# Fitting a helical minibinder to a DUF4440 protein

The target is a DUF4440 domain-containing protein from the bacterium Croceibacterium, and the sequence used here may cover just one domain of it. The binding site centres on a helix, flanked by a strand and several loops. The binder is a 63-residue minibinder.

Target sequence: MVGNTTNTAPAQLADATVLDAIETEMDRTAAGWNSGDMALFLSVYSPSRQTSFVTDKGLLRGVPAMEAMYRQAYDFDDAAKRGTLSFERLDFRPLGPSHALYIARYTVAVPGAQPVSGVTSLVWERYAEGWRIIADHSG

Starting binder: QDRWAVLDELAARAADEDDLDLMAALVEMAYELYKQTGDKESYREFMARLVKAYERYWERRYQ

Co-folded model of the target and the binder:
């Protein structure tokens, strides 16, 4: 099998480094969910009060609002009810030197129940401390 | 002593004054009260009200 021909110019190498950094953050947020650690789960979001989170119910802004929503909607401290979160990358697109689009399928597997799945579109921004989500649309 | 009623009064004040800092503090305060009392029903009901307050706050700012 002939492998894909890719241009490994410096910009494409930088893109692979950005993708690796973002996937590290995706692993970190999943670890937070899977251990029942709300602060770790939400730590990948920008602390800006403008950070947006959109669902079929509308728009919330800011990590405290997201925490309130997750604690209201889920029994987060009960591992059996919270379930296990995993992601599958569907798309990655750099949007300049400090932003990127990352699209993933999420799955929450609850023992004895049908898994819940959907797609999330995440806009990431480069911060001094690492990449952070500034906009999250989850379906 | 009804500590949930105290939190509701603070939430009403935060909403009336558009006090986003107080709304954020209430998330932590309600979780602490839940951990102290074990009252999951009151906690989840309060959080639902608080989410509504956040929705109204941003709705007014982006009208």
């Amino acid at each position: 099998m002939v492998g894909n021909t890719t241009n490994t110019a410096p910009a494409q190498l930088a893109d692979a480094t950005v993708l690796d950094a973002i996937e590290t953050e995706m692993d970190r947020t999943a670890a937070g969910w899977n251990s029942g650690d709300m602060a770790l789960f939400l730590s990948v979001y920008s602390p800006s009060r403008q950070t947006s989170f959109v669902t079929d119910k509308g728009l919330l802004r800011g990590v405290p609002a997201m925490e309130a929503m997750y604690r209201q909607a889920y029994d987060f401290d009960d591992a059996a009810k919270r379930g296990t979160l995993s992601f599958e990358r569907l798309d990655f697109r750099p949007l300049g030197p400090s932003h990127a689009l990352y699209i993933a399928r999420y799955t929450v597997a609850v023992p004895g129940a049908q898994p819940v799945s959907g797609v999330t579109s995440l806009v990431w921004e480069r911060y001094a401390e690492g990449w952070r989500i500034i906009a999250d649309h989850s379906g | 002593q009804d500590r949930w009623a105290v939190l509701d009064e603070l939430a009403a004040r935060a909403a009336d004054e558009d006090d986003l800092d107080l709304m954020a503090a209430l998330v932590e305060m309600a979780y602490e009260l839940y951990k102290q009392t074990g009252d999951k029903e009151s906690y989840r009901e309060f959080m639902a009200r608080l989410v509504k307050a956040y929705e109204r706050y941003w709705e007014r700012r982006y009208q």

Everything here, structures and binding outcomes alike, comes from computation rather than measurement.

The target helix offers a mostly nonpolar patch (P64, A65, A68 and M69) bordered by the longer polar side chains of E67, R71 and Q72. Beyond one end lies a loop carrying the acidic D75 and D77. Near the other sit the strand residues L60 and R61, along with a loop bearing R49 and Q50. The binder covers this surface with its second and third helices.

Each candidate is made from the baseline, meaning the best design so far, and is compared with it. Mutations carry forward only when a candidate becomes the new baseline.

## Along the target helix

The first candidate combines A24G and K35R, both in the binder's second helix. A24 rests against the target's P64, while K35 has no lasting contact with the target. When introduced into this binder, the pair is predicted to impair binding.

The variant cannot be placed on the target with confidence. Glycine removes the methyl group that meets the proline and tends to loosen helices, which is a plausible cause, though its effect cannot be separated from that of K35R.

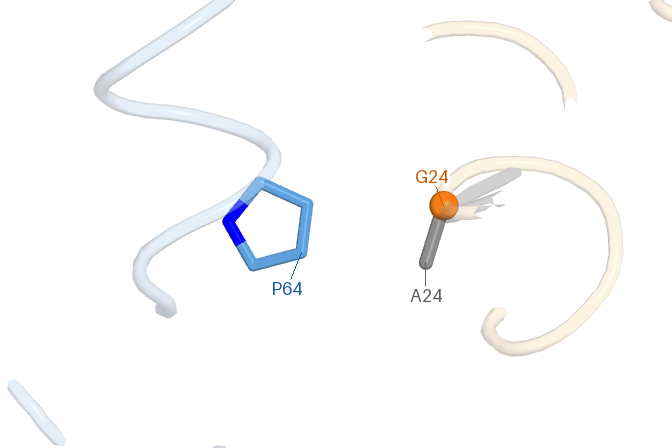
A24G beside the target's P64, with the old side chain in gray, the new residue in orange and the target in blue. The close-ups each come from a single predicted structure, whose polar contacts are dashed; the text counts only contacts that most of the models share.

Next comes R44N in the third helix, where the arginine donates a hydrogen bond to the backbone of the target's Q72. When binding is assessed, this variant is predicted to bind less strongly than the baseline. Its position on the target is uncertain. Asparagine can donate hydrogen bonds too, but it is probably too short to reach the same backbone, and it lacks a positive charge to complement the nearby acidic loop.

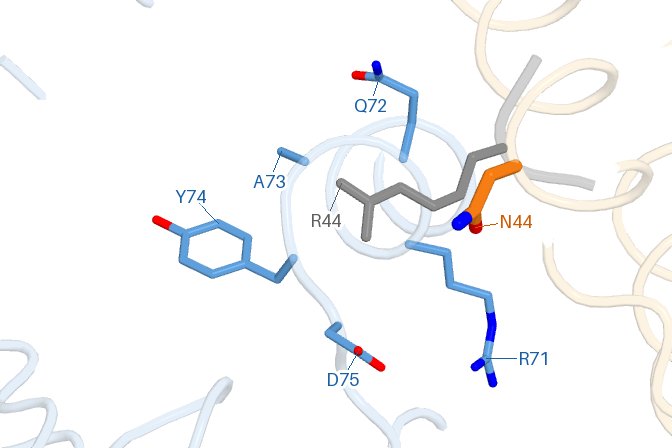
R44N with the target stretch from R71 to D75.

A24V and M47L arrive together. The binder's A24 touches the target's P64, and its M47 lies across the target's A68 and Q72. Should the binder carry both, its predicted affinity will fall sharply. No reliable bound arrangement emerges. Valine adds bulk close to the backbone, and leucine replaces a flexible chain with a branched one, so either could spoil a close fit between helices.

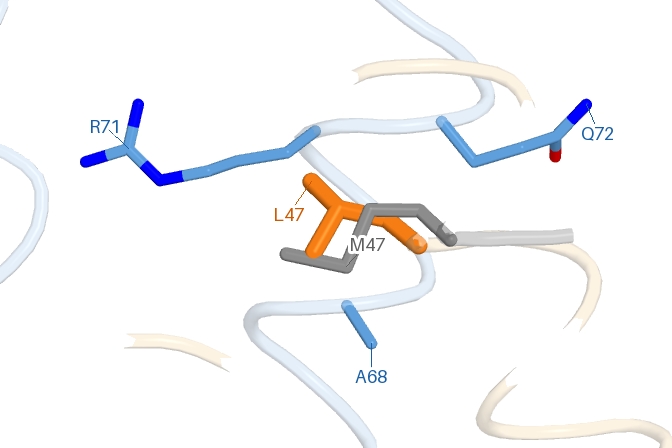
M47L, overlaid on the baseline's pose, with target residues A68, R71 and Q72.

V27H changes a second-helix valine that sits against the target's P64 and E67. This mutation is expected to weaken binding greatly. There is no trustworthy pose to inspect, but a larger, more polar ring probably fits badly where a compact hydrocarbon meets the target helix.

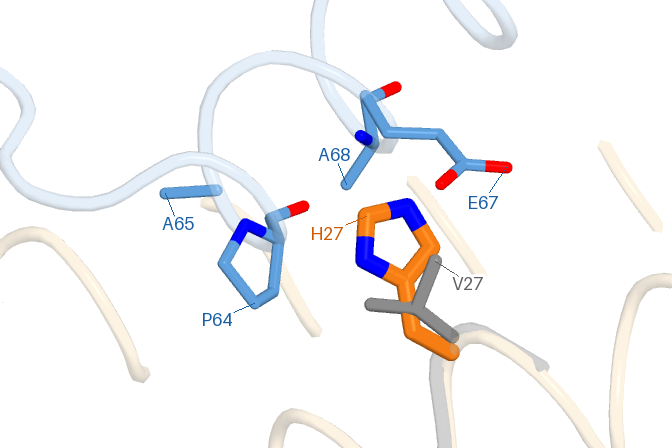
V27H, superimposed on the baseline's pose, near target residues P64, A65, E67 and A68.

Y31F removes a single hydroxyl from the second helix. The binder's tyrosine leans on the target's R71 and hydrogen bonds to its D77. Given Y31F, the model would expect diminished binding. The new contacts are unresolved, but phenylalanine keeps the ring and cannot make the bond to D77, which suggests that the hydroxyl matters.

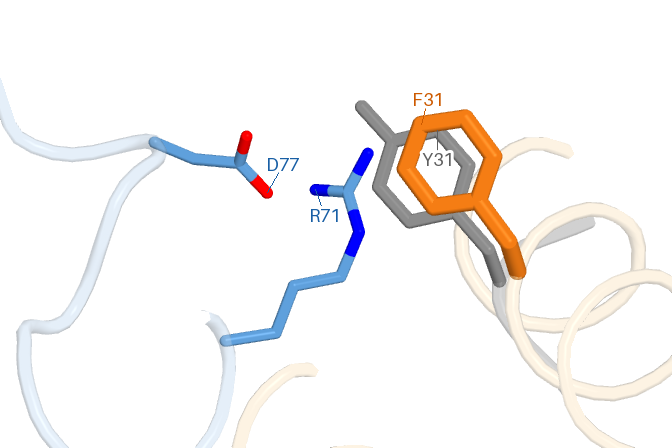
Y31F with the target's R71 and D77.

Y54L replaces a third-helix ring that covers the target's P64 and A65. Evaluated computationally, it hurts binding. The variant settles into no dependable pose. Aromatic faces often stack well on proline, and leucine, although hydrophobic, may be a poor substitute for that flat surface.

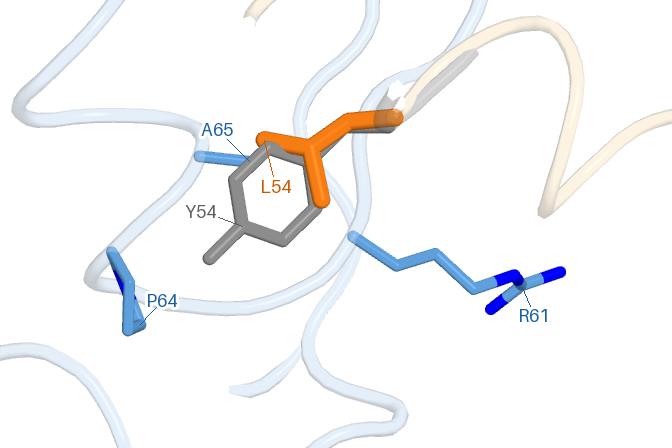
Y54L, laid onto the baseline's pose, with target residues R61, P64 and A65.

Y43E puts an acid in place of a third-helix tyrosine that lies against the target's R71. In this binder, the mutation is predicted to impair binding. A salt bridge to the arginine is conceivable, but there is no reliable structure to support one. The likely cost is the lost ring, which gives an arginine side chain a broad surface to lie along.

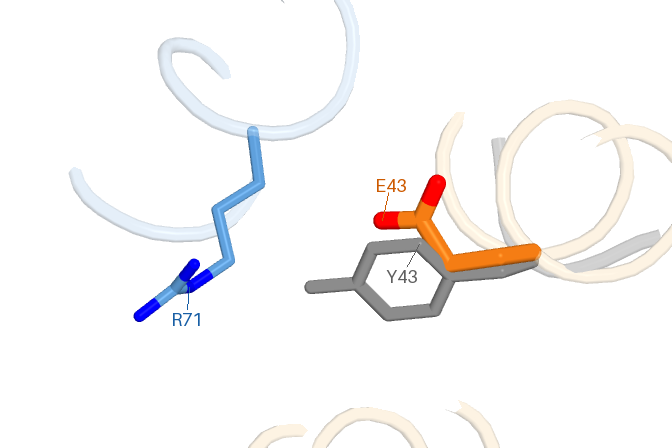
Y43E, overlaid on the baseline's pose, beside the target's R71.

V27E and Y31K introduce two charges into the second helix. V27 contacts the target's P64 and E67, while Y31 engages its R71 and D77. This variant is modelled as binding far less strongly than the baseline. Its placement is unclear, and neither mutation can be singled out. Each could meet a like charge, with the new glutamate near the target's E67 and the new lysine near its R71.

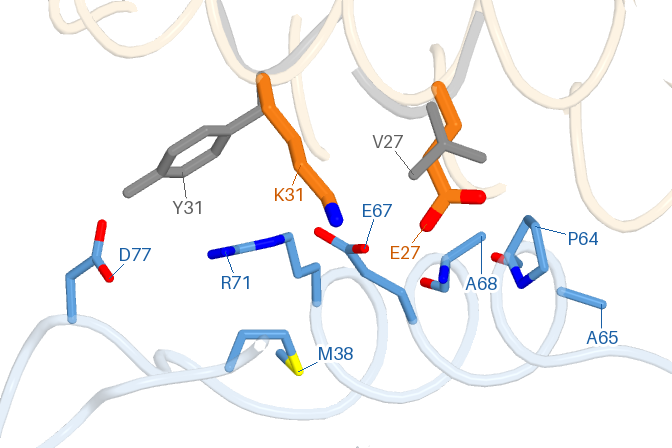
V27E and Y31K with target residues including P64, E67, R71 and D77.

## Beside the target strand

E55Q swaps an acid for an amide of nearly the same shape, at a third-helix position that touches the target's L60. With this mutation in the binder, predicted affinity rises substantially.

Q55 keeps the contact with L60 and adds a hydrogen bond to the backbone of the target's K57. Unlike a charged glutamate, glutamine can donate such a bond. A neutral side chain is also easier to shield from water beside a leucine, so both effects may contribute. The E55Q design becomes the baseline.

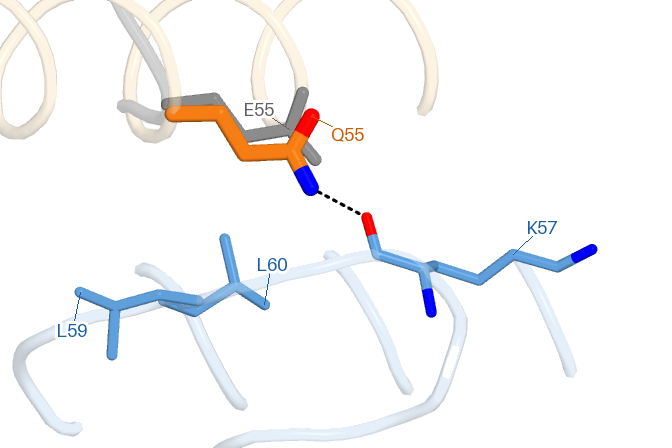
E55Q with target residues K57, L59 and L60.

Y54M and W58Q replace two aromatic residues one helical turn apart. Y54 covers the target's P64 and A65, and W58 rests on its R61. The pair is expected to weaken binding severely. No convincing complex is predicted. Trading two broad rings for narrow, flexible chains probably strips away packing surface, though the share due to each is unknown.

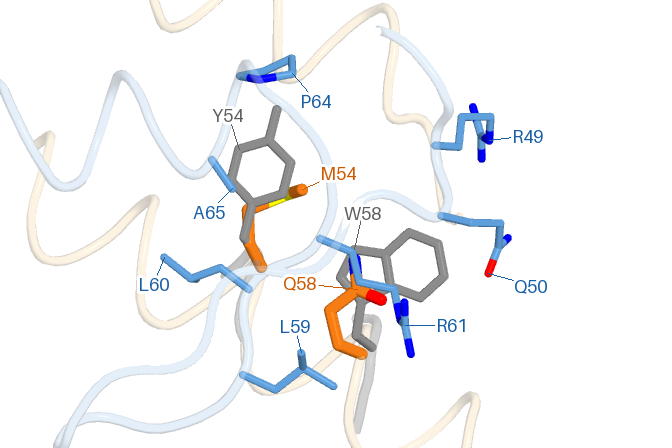
Y54M and W58Q with target residues including R49, R61, P64 and A65.

## The helix face and the acidic loop

R44S shortens the binder side chain that hydrogen bonds to the backbone of the target's Q72. Given this mutation, the model expects reduced binding. The serine only grazes Q72, and the binder's K40 no longer nestles against the target's D75. As with asparagine, the inference is that position 44 needs reach, positive charge or both.

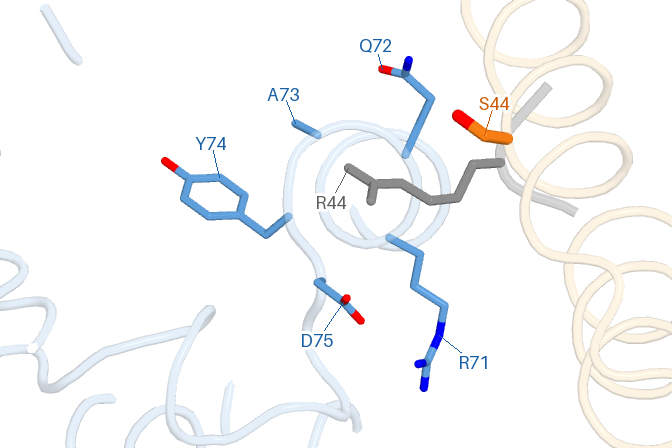
R44S alongside target residues R71 through D75.

A24M puts a long side chain where the binder's alanine meets the target's P64. In the computed evaluation, it hurts binding badly. The variant has no well-defined position on the target. Because A24 changes alone here, the result points more directly to a lack of room, consistent with the earlier candidate containing valine.

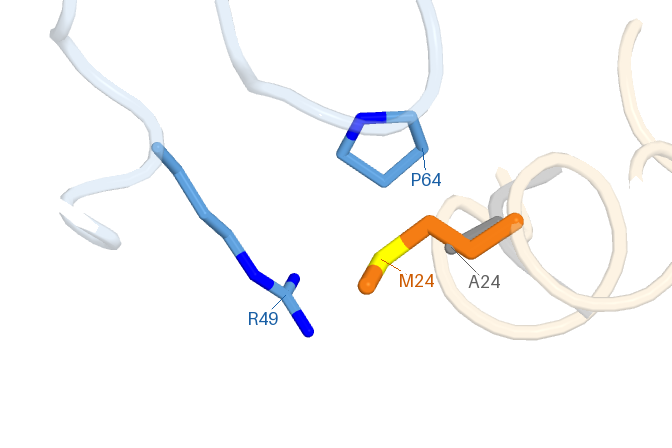
A24M with the target's R49 and P64.

A24E and R44F alter both the binder's contact with the target's P64 and its hydrogen bond to the Q72 backbone. Introduced together, they are predicted to impair binding greatly.

The binder shifts, and neither new residue keeps a steady hold on the target. Other contacts go too: binder K40 against target D75, binder V51 against target L60, and the bond from binder Q55 to the target's K57 backbone. Crowding at position 24 and the loss of a charged donor at position 44 could each be responsible.

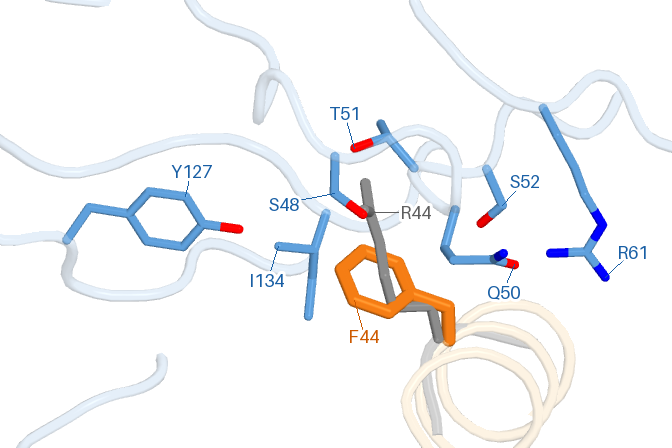
R44F, with the old binder laid onto the new pose, near target residues including Q50, R61, Y127 and I134.

Y31E replaces the binder tyrosine that lies against the target's R71 and D77 and hydrogen bonds to the latter. Assessed for binding, the variant is predicted to hold the target far less strongly than the baseline does.

E31 does form a salt bridge with R71, and the binder's Y43 gains a hydrogen bond to the same arginine. However, the D77 contacts disappear, and the binder's V51 loses touch with the target's L60. A new salt bridge apparently cannot repay the loss of the ring and hydroxyl, especially if it brings an acid close to D77.

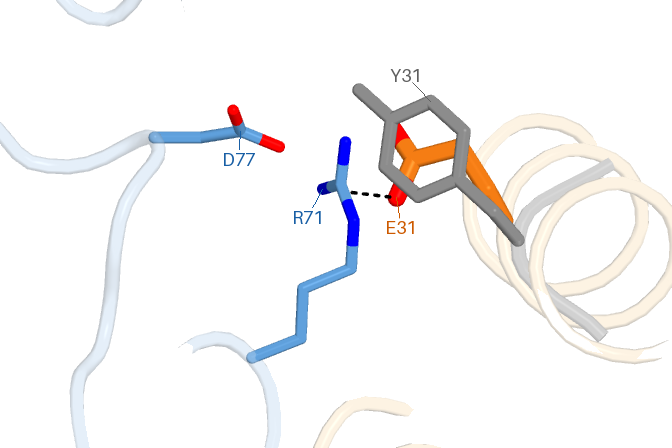
Y31E with target residues R71 and D77.

Y43W enlarges the third-helix ring that rests on the target's R71. Should the binder carry it, its modelled affinity will fall. Tryptophan still contacts R71, and the binder's R44 gains hydrogen bonds to the target backbone at R71 and Y74, while binder K40 loses its packing against target D75. The larger ring may disturb its neighbours, but these mixed changes do not clearly explain the result.

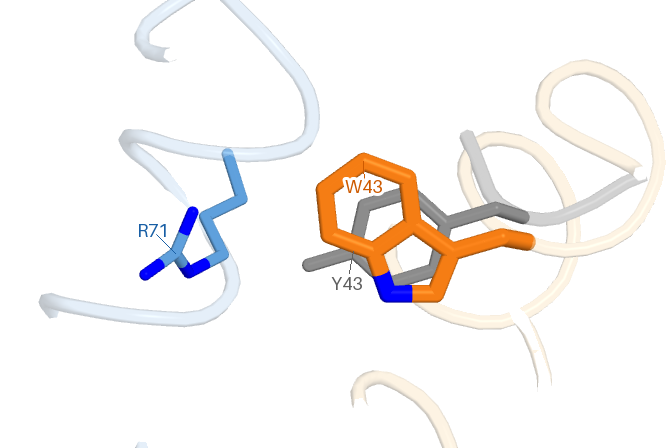
Y43W next to the target's R71.

R44K keeps the positive charge on the binder residue that bonds to the target's Q72 backbone, but changes the group carrying it. The mutation is expected to improve binding.

K44 lies against Q72, hydrogen bonds to the target backbone at both Q72 and Y74, and forms a salt bridge with the target's D75. Lysine has the reach and charge that asparagine and serine lack, and its compact tip may fit the end of the target helix better than arginine's broad one. R44K joins E55Q in the baseline.

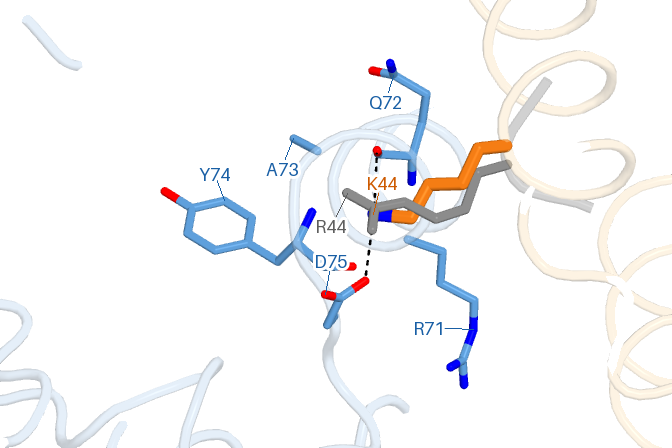
R44K with target residues R71, Q72, A73, Y74 and D75.

Y31W places a larger aromatic where the binder's tyrosine touches the target's R71 and hydrogen bonds to its D77. Given Y31W, the model would expect weaker binding. Tryptophan contacts both target residues, but the hydrogen bond is gone. Together with the other substitutions here, this suggests that the site favors a ring with a precisely placed hydroxyl.

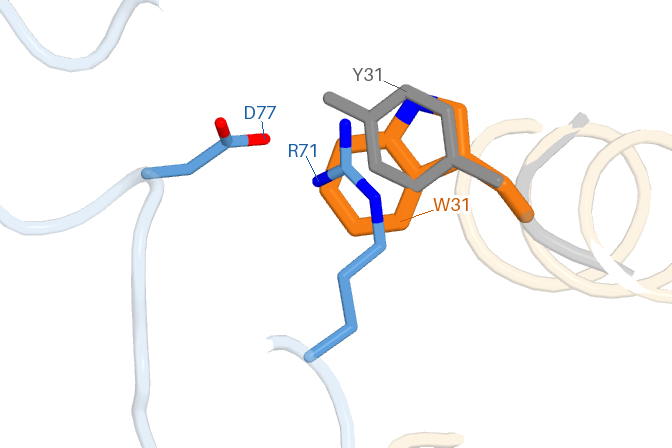
Y31W beside the target's R71 and D77.

E28K and Y54F change one residue on each of the binder's contacting helices. E28 has no stable partner on the target, while Y54 covers the target's P64 and A65. Evaluated together, the mutations help predicted binding.

K28 forms a salt bridge with the target's E67, and F54 preserves the contacts with P64 and A65. The binder's V27 now reaches the target's A68, and its M47 reaches R71. In exchange, binder V51 leaves target L60, and binder Q55 loses its bond to the K57 backbone. The charge reversal plausibly turns repulsion into attraction, and phenylalanine may suit the nonpolar patch, but neither mutation is tested alone. Both are kept.

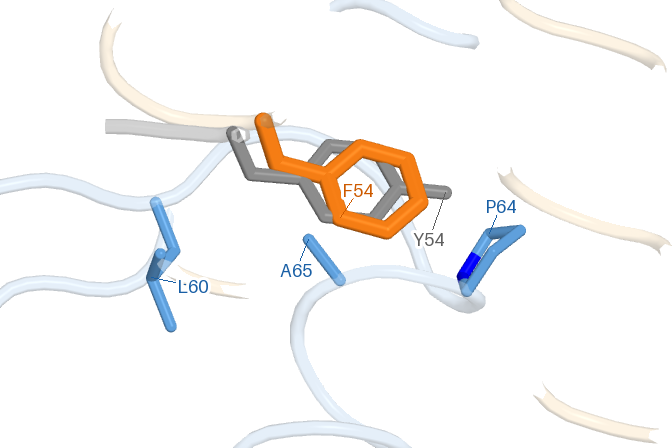
Y54F with target residues L60, P64 and A65.

## The whole interface

The best design overall carries E28K, R44K, Y54F and E55Q. It is predicted to bind far better than the starting binder, and its interface is modelled with confidence.

Final binder: QDRWAVLDELAARAADEDDLDLMAALVKMAYELYKQTGDKESYKEFMARLVKAFQRYWERRYQ

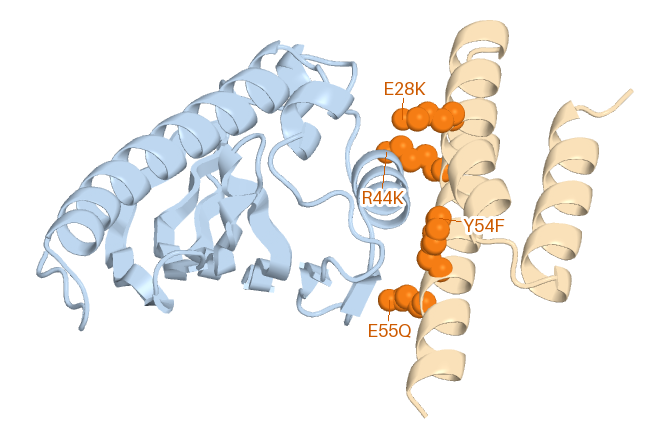
The final complex, with the target in pale blue, the binder in pale orange and the side chains changed by E28K, R44K, Y54F and E55Q as orange spheres.

Against the target helix, the predictions favor close nonpolar packing from binder residues A24, V27, M47, A48 and V51, although the last two are never varied. Alanine suits position 24 and a compact hydrophobic residue suits 27, so added bulk or charge is best avoided at both. Position 54 does best with an aromatic ring over the target's P64 and A65, and appears not to need a hydroxyl.

Around the target's R71 and acidic loop, the predictions favor tyrosine at binder positions 31 and 43, and lysine at 44. Acids or larger rings in place of those tyrosines fare worse, as do short neutral residues at 44. A lysine at binder position 28 complements the target's E67, though its support comes only from a paired mutation.

By the target strand, the predictions favor neutral glutamine over glutamate at binder position 55. Its contact with the target's L60 persists in the final design even without the backbone hydrogen bond. The binder's W58 and Y62 cover the target's R61, and its L20 meets R49, but none is tested in isolation. Across the site, the favored binder keeps its snug core and aromatic contacts, and places positive charges at the edges where they can reach the target's acids.